The target is an SHSP domain-containing protein from Asteraceae.

Target sequence: MSGSPGTKSVEVKPSINLSGTAKDAKEAPPLGMVDIGESQRAYIFRVSLPGVCKPQCNVKLDVRVDGRVEIEGLVQDSEFLTNHASNKYKPKVQELAPPGNFNVSFNLPGRVDPRLVSPTFRNTGILEVVVMKHTLPTVQPVNPGTPVTTHF

Starting binder: VDEALFARSKPRFDRARRRAIEEGRPVIVEVPWRNAAGDRLRIRFILGADGTVIQQRLRIDYAN

Here is the predicted structure of the unmutated complex.
């Protein structure tokens, strides 16, 4: 009788079960993967930055009027295998983003207004940014959902 | 929007914009900011010679 589906006794791989907030982390993509969306007046993008979490996050986001986006940051080494009460551990599975500097860059499909950039860093390690499309000159912004038009 | 922070940052931005126009060359200005989620940001604007923003560089600055 061969093994049954739905049990971890099929073997070959460790079985990993998720519950609670860990289910949200399971969907976290590898470091630097990007989604880009577009609406009539804005672009939205999100970037996977697992391991770049509050409070040790130091992320730089650069947005240029031609639509170029550059993101730089540092994934700090947690030393988790060697910094646990003087214990040293051997790695068995290492699928998280490695420590070190990273750069993620891409072009949005068109010109943007660099005054109108609204970043939000999600708890899931995702940086989400709304950027308004380039419009000059403008008397008054279209509302609602316009992130920063009235501030600068 | 943090209204008090904006009120302190806007004059710095406006002076830099005026300087870029008057001098006919790019100017960089950095202002502190806070988003709706309460994260501290440092925003660096690169203003072109016509006073328009051509680039924004921001740093998400948590706790340190």
């Amino acid at each position: 009788m061969s093994g049954s589906p739905g049990t971890k006794s099929v073997e070959v791989k460790p079985s990993i079960n998720l519950s609670g907030t860990a289910k949200d982390a399971k969907e976290a993509p590898p470091l630097g993967m990007v989604d880009i969306g577009e609406s009539q007046r804005a672009y939205i993008f999100r970037v996977s930055l697992p391991g770049v979490c509050k409070p040790q996050c130091n992320v730089k986001l650069d947005v240029r009027v031609d639509g170029r986006v550059e993101i730089e940051g540092l994934v700090q080494d947690s030393e988790f295998l060697t910094n646990h009460a003087s214990n040293k551990y051997k790695p068995k599975v290492q699928e998280l983003a490695p420590p070190g500097n990273f750069n993620v860059s891409f072009n949005l499909p068109g010109r943007v207004d660099p005054r109108l950039v609204s970043p939000t860093f999600r708890n899931t390690g995702i940086l989400e940014v709304v950027v308004m499309k380039h419009t000059l000159p403008t008397v008054q912004p279209v509302n609602p959902g316009t992130p920063v038009t009235t501030h600068f | 929007v943090d209204e008090a922070l904006f009120a302190r940052s806007k004059p710095r931005f406006d002076r830099a914009r005026r300087r870029a126009i008057e001098e006919g060359r790019p100017v960089i200005v950095e202002v502190p900011w806070r988003n709706a989620a309460g994260d501290r940001l440092r925003i660096r604007f690169i203003l072109g010679a016509d006073g328009t923003v051509i680039q924004q560089r921001l740093r998400i600055d948590y706790a340190n």

All structures and binding effects here come from computation, not from measurement.

## Trial 1

The starting binder is the first reference. What does Leu58→Trp, in its third strand, do?

Prediction: Affinity falls sharply. Leu58 pairs its backbone with target Leu61 and packs against Leu61 and Pro119. With tryptophan, no reliable pose emerges, perhaps because the large ring disrupts this fit.

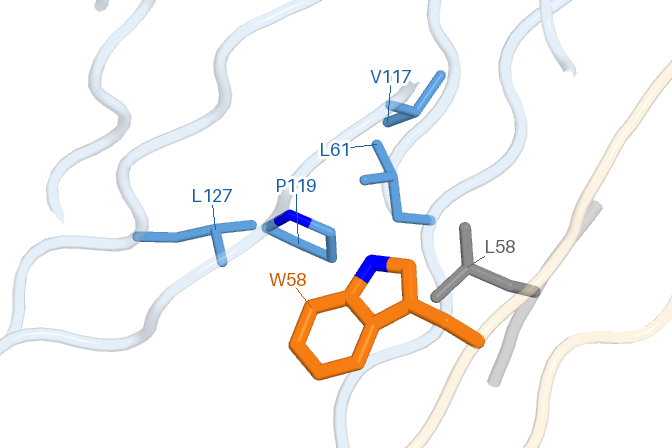
Leu58→Trp, old side chain gray and new orange, with target Leu61, Val117, Pro119 and Leu127 in blue. Throughout, dashed lines are the polar contacts of just the one model drawn; the text goes by what most predictions agree on, which may be fewer bonds.

## Trial 2

How does Leu58→Tyr + Tyr62→Phe compare?

Prediction: The variant binds far worse. In the reference, the binder's loop residue Tyr62 rests against target Lys54 and Cys57. The variant cannot be placed with confidence, and the effects of a ring at 58 and a missing hydroxyl at 62 cannot be separated here.

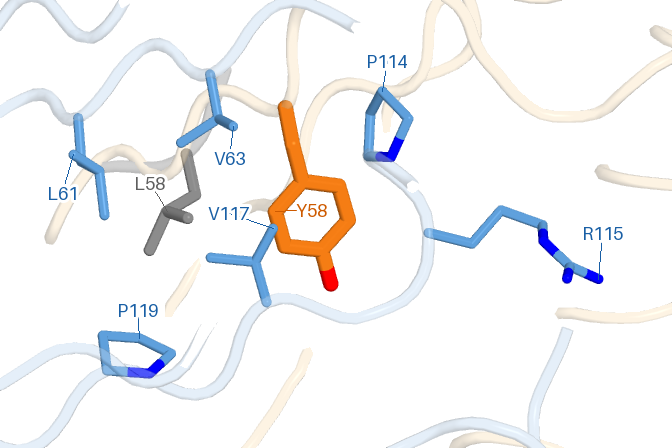
Overlay of Leu58→Tyr with target Leu61, Val63, Val117 and Pro119.

## Trial 3

What follows from Asp39→Gln + Gln56→Asn, in the second and third strands?

Prediction: The modelled interface improves, and this becomes the reference. Binder residue 39 trades a salt bridge with target Lys54 for packing on Phe121 and a hydrogen bond to its backbone. The shorter Asn56 retains glutamine's backbone pairing with target Val63, hydrogen bond to the Pro114 backbone, and packing on Pro114 and Val117. The pose shifts, shedding some contacts with target His151 and Phe152. The Phe121 contact may explain the gain, but neither mutation is tested alone.

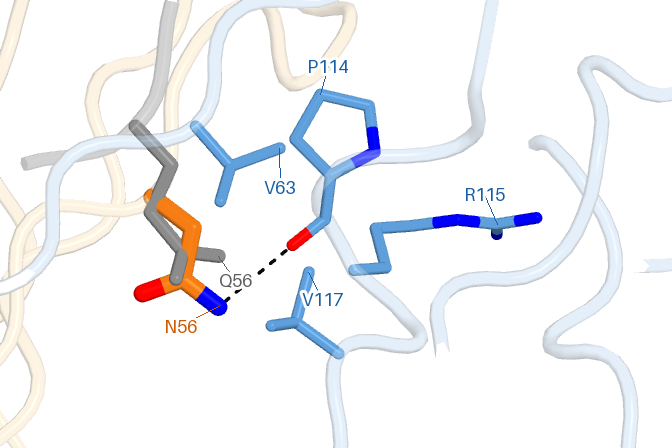
Gln56→Asn with target Val63, Pro114, Arg115 and Val117.

## Trial 4

What is the effect of Leu58→Lys?

Prediction: A much weaker binder is expected. Lys58 pairs with target Val63 instead of Leu61 and lies against Pro114, Arg115 and Val117, suggesting that the strand has slipped by two residues. Binder Gln39 also loses its packing on target Phe121.

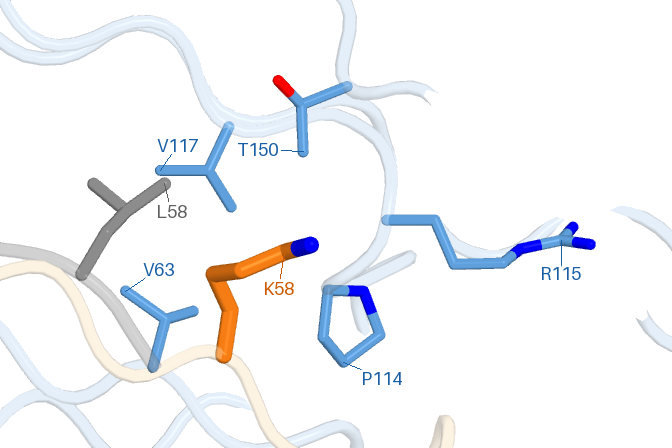
Overlay of Leu58→Lys with target Val63, Pro114, Arg115 and Val117.

## Trial 5

How does the binder respond to Asn56→Asp?

Prediction: Affinity drops steeply, and no dependable pose is found. Asparagine's amide can donate a hydrogen bond to the backbone carbonyl of target Pro114. Aspartate cannot, and it would put a charge beside nonpolar Val117, which plausibly explains the loss.

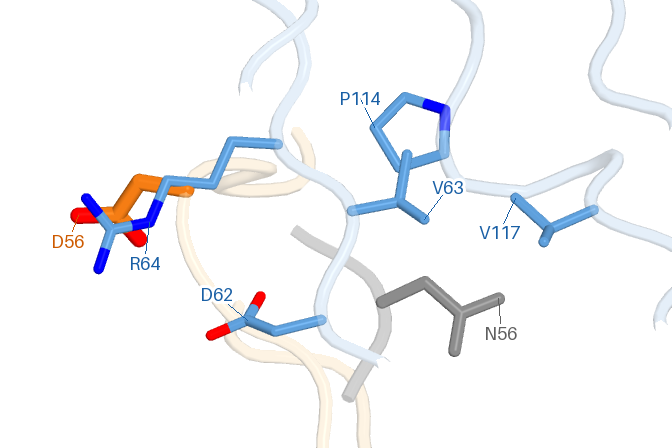
Overlay of Asn56→Asp with target Asp62, Val63, Pro114 and Val117.

## Trial 6

Where does Leu58→Val lead?

Prediction: The modelled interface deteriorates badly. Like lysine, valine pairs with target Val63 in a shifted pose, and binder Ile54 loses its backbone bond to target Val65. Valine may be too short to reach Pro119 from the original position; being hydrophobic is apparently not enough.

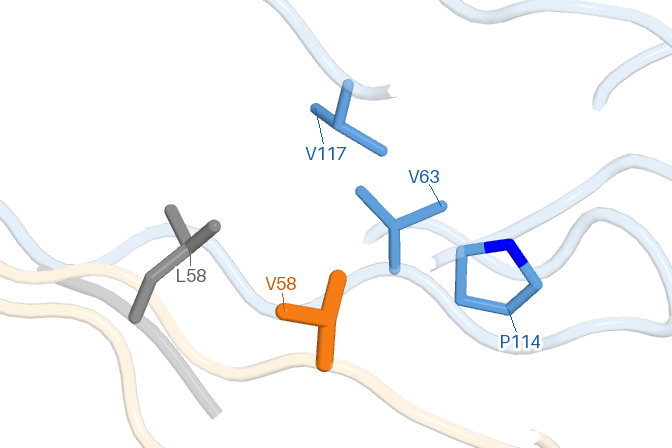
Overlay of Leu58→Val with target Val63, Pro114 and Val117.

## Trial 7

What does Phe6→Tyr, in the helix, change?

Prediction: Affinity rises, and the mutation is carried forward. Phe6 packs against target Arg115, whereas Tyr6 has no persistent target contact in this model. The salt bridge from binder Arg57 to target Asp62 also disappears, so the contacts do not explain the gain.

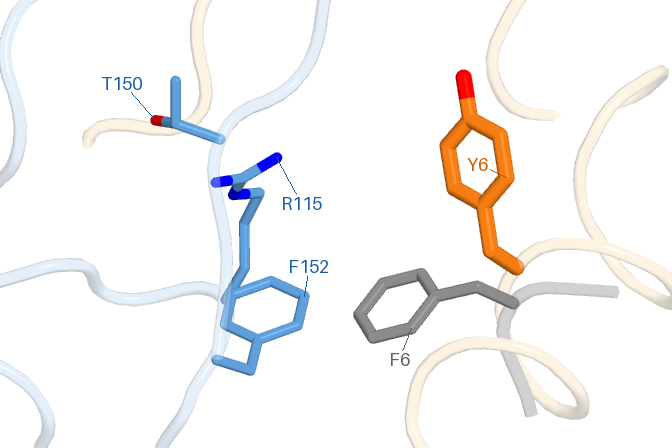
Phe6→Tyr with target Arg115, Thr150 and Phe152.

## Trial 8

How does Arg57→Gln + Leu58→Glu fare?

Prediction: Affinity is about the same, so the reference stays. Where Arg57 only grazes the target, Gln57 hydrogen-bonds to Asp62. Glu58 keeps the backbone pairing with target Leu61 and the packing on Pro119, though not the packing on Leu61. Glutamate may be close enough to leucine in size to hold the strand in place, or Gln57 may offset a loss.

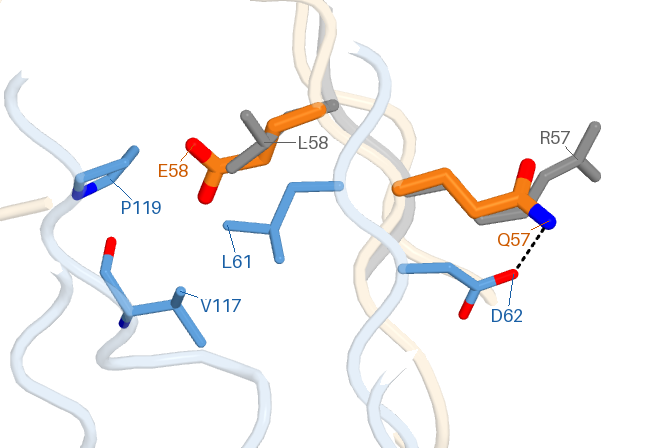
Arg57→Gln + Leu58→Glu with target Leu61, Asp62, Val117 and Pro119.

## Trial 9

What happens with Gln55→Ile + Arg59→Leu, both in the third strand?

Prediction: The design binds much worse. Gln55 hydrogen-bonds to target Asp62 and packs on Asp62 and Arg64; isoleucine keeps only the Arg64 contact. Leu59 lies against target Lys60, as arginine does. This charged face of the target strand probably prefers polar partners, though either mutation could be responsible.

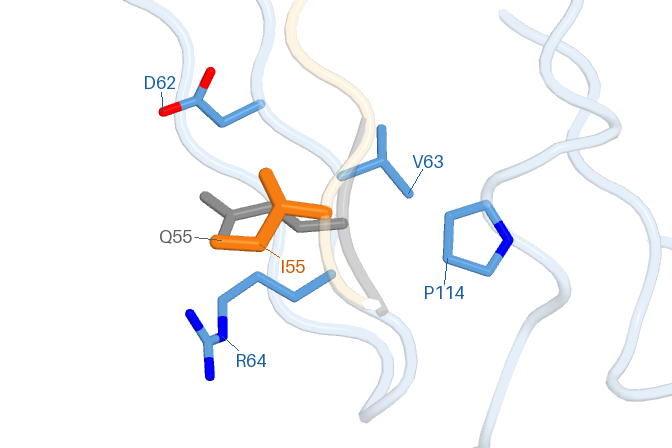
Gln55→Ile with target Asp62, Val63, Arg64 and Pro114.

## Trial 10

And what of Gln55→Arg?

Prediction: A stronger binder is expected, and it becomes the reference. Arg55 replaces the hydrogen bond to target Asp62 with a salt bridge, which seems to outweigh repulsion from nearby target Arg64. Binder Ser9, Phe13 and Val31 also gain packing on Phe152, the target's last residue, which may contribute.

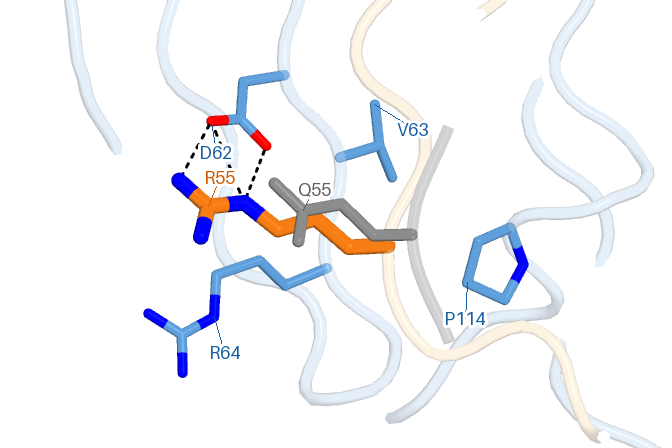
Gln55→Arg with target Asp62, Val63, Arg64 and Pro114.

## Trial 11

What does Ala63→Pro do near the binder's C-terminus?

Prediction: Affinity falls. Ala63 has no lasting target contact, and proline only brushes target Pro55. The pose shifts, and binder Ser9, Val31 and Trp33 lose target Phe152. Proline's rigid backbone may restrict how this loop settles.

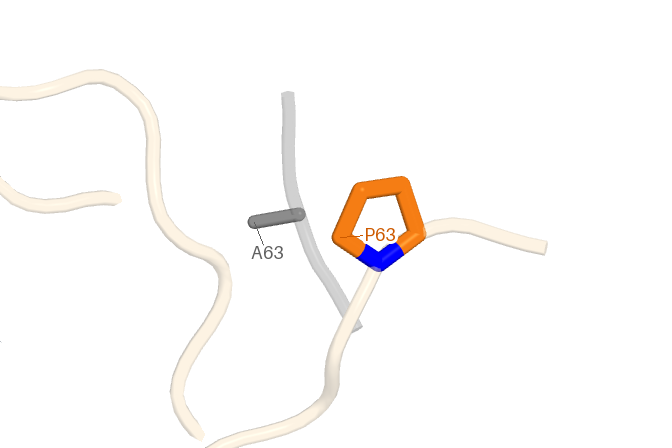
Close-up of Ala63→Pro.

## Trial 12

Does Ile54→Val, at the start of the third strand, matter?

Prediction: Binding is essentially unchanged, and Ile54 stays. Both residues meet target Val65 through a backbone hydrogen bond, which should not depend on isoleucine's extra carbon.

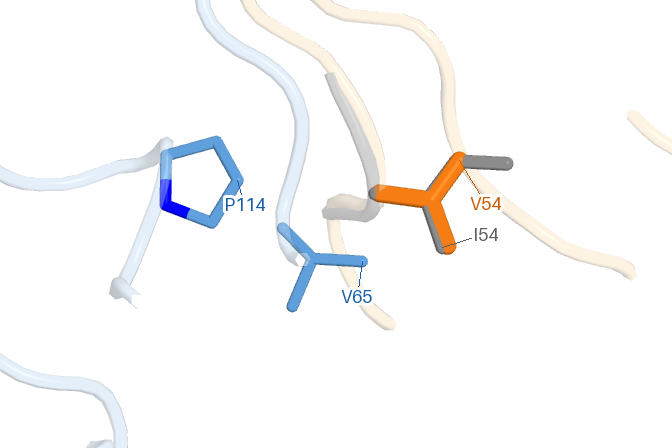
Ile54→Val with target Val65 and Pro114.

## Trial 13

What does Leu58→Tyr do on its own?

Prediction: The modelled interface deteriorates severely. Tyr58 keeps leucine's contacts with target Leu61 and Pro119, and adds packing on Val117 and a hydrogen bond to its backbone. However, the pose shifts and several binder residues lose target Phe152. The ring seems to fit only by displacing the binder, so extra local contacts need not help.

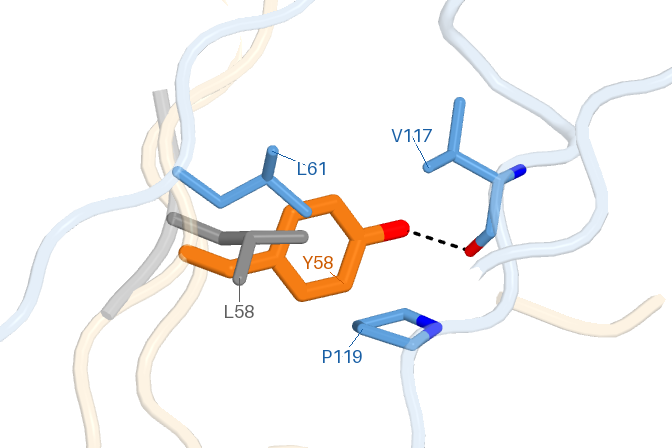
Leu58→Tyr with target Leu61, Val117 and Pro119.

## Trial 14

What results from Thr52→Glu + Ala63→Pro, both in loops?

Prediction: The variant binds worse. Neither threonine nor glutamate at 52 engages the target steadily. Pro63 now packs against target Cys53, Lys54 and Phe121, but the pose moves and binder Ser9, Phe13 and Val31 lose target Phe152. Proline alone also lowers predicted affinity, making it the likelier cause.

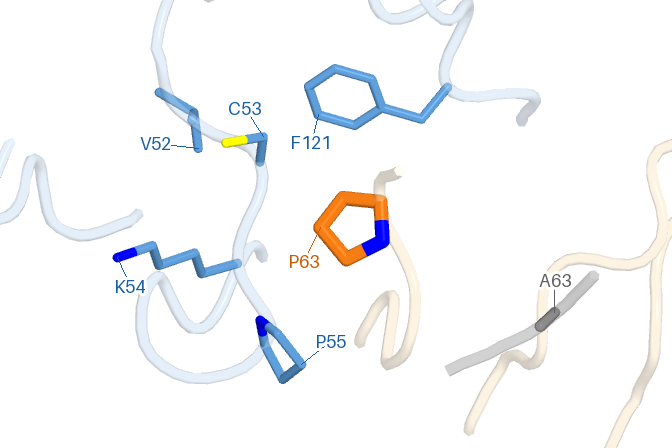
Overlay of Ala63→Pro with target Cys53, Lys54, Pro55 and Phe121.

## Trial 15

How does Asp61→Glu, in the last loop, affect binding?

Prediction: Affinity holds level, and the reference is kept. Unlike aspartate, Glu61 makes a steady backbone bond with target Cys57, and binder Ala63 gains contacts with target Cys53, Pro55 and Phe121. Some packing on target Phe152 is lost, so gains and losses may cancel.

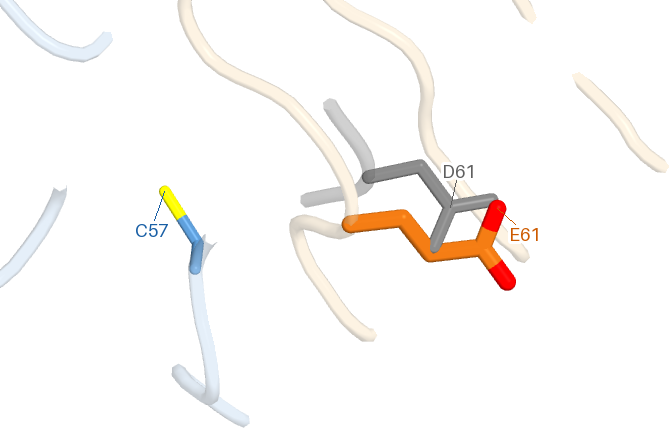
Asp61→Glu with target Cys57.

## Trial 16

What about Val1→Met at the N-terminus?

Prediction: The variant binds about as well and is not adopted. Neither side chain stays in contact with the target, and contact changes in the binder's last loop bring no net benefit.

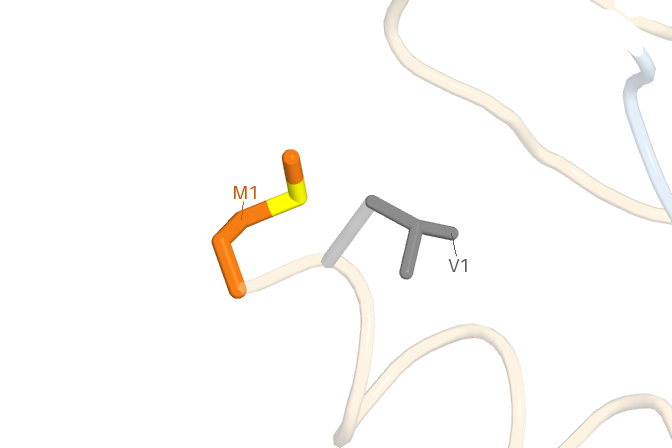
Overlay of Val1→Met.

## Trial 17

What comes of Phe45→Ile, in the second strand?

Prediction: A weaker binder is expected. Phe45 packs against target Phe152, whereas Ile45 touches Arg115 instead. Binder Ser9, Val31 and Trp33 lose Phe152 too, suggesting that the aromatic ring at 45 helps form its pocket.

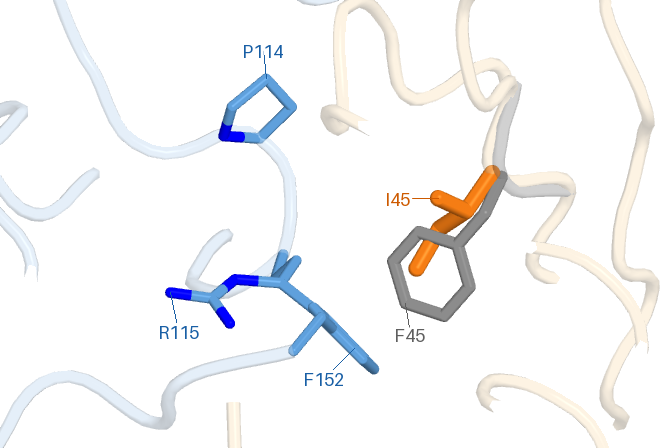
Phe45→Ile with target Pro114, Arg115 and Phe152.

## The final design

The best design comes from trial 10 and carries Phe6→Tyr + Asp39→Gln + Gln55→Arg + Gln56→Asn. It is predicted to bind far better than the starting binder, with a confidently modelled interface.

Final binder: VDEALYARSKPRFDRARRRAIEEGRPVIVEVPWRNAAGQRLRIRFILGADGTVIRNRLRIDYAN

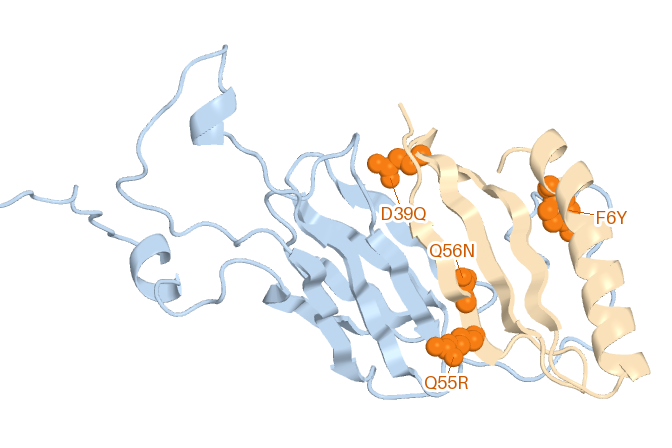
The final complex, target pale blue and binder pale orange, with side chains that differ from the start as orange spheres.

## What this target wants

The predictions favor a binder strand whose residues 54, 56, 58 and 60 pair with the backbone of target Val65, Val63, Leu61 and Val59. Leucine suits position 58, against target Leu61 and Pro119. Trp, Tyr, Lys and Val are best avoided there, while Glu is tolerated in its one test, alongside Gln57. Position 56 calls for a neutral amide to bond with the target's Pro114 backbone, and not aspartate. Position 55 does best with arginine facing target Asp62, while 54 accepts isoleucine or valine.

The models also favor enclosing target Phe152 with binder Ser9, Lys10, Phe13, Val31, Trp33 and an aromatic Phe45. Tyrosine is preferred at 6, and in the final model it hydrogen-bonds to the backbone of target His151. Binder Gln39 reaches target Phe121, though its benefit is seen only together with Asn56. Proline at 63 and the nonpolar pair Ile55 and Leu59 are disfavored, and new contacts that come with a displaced pose and a loosened hold on Phe152 tend to lower predicted affinity.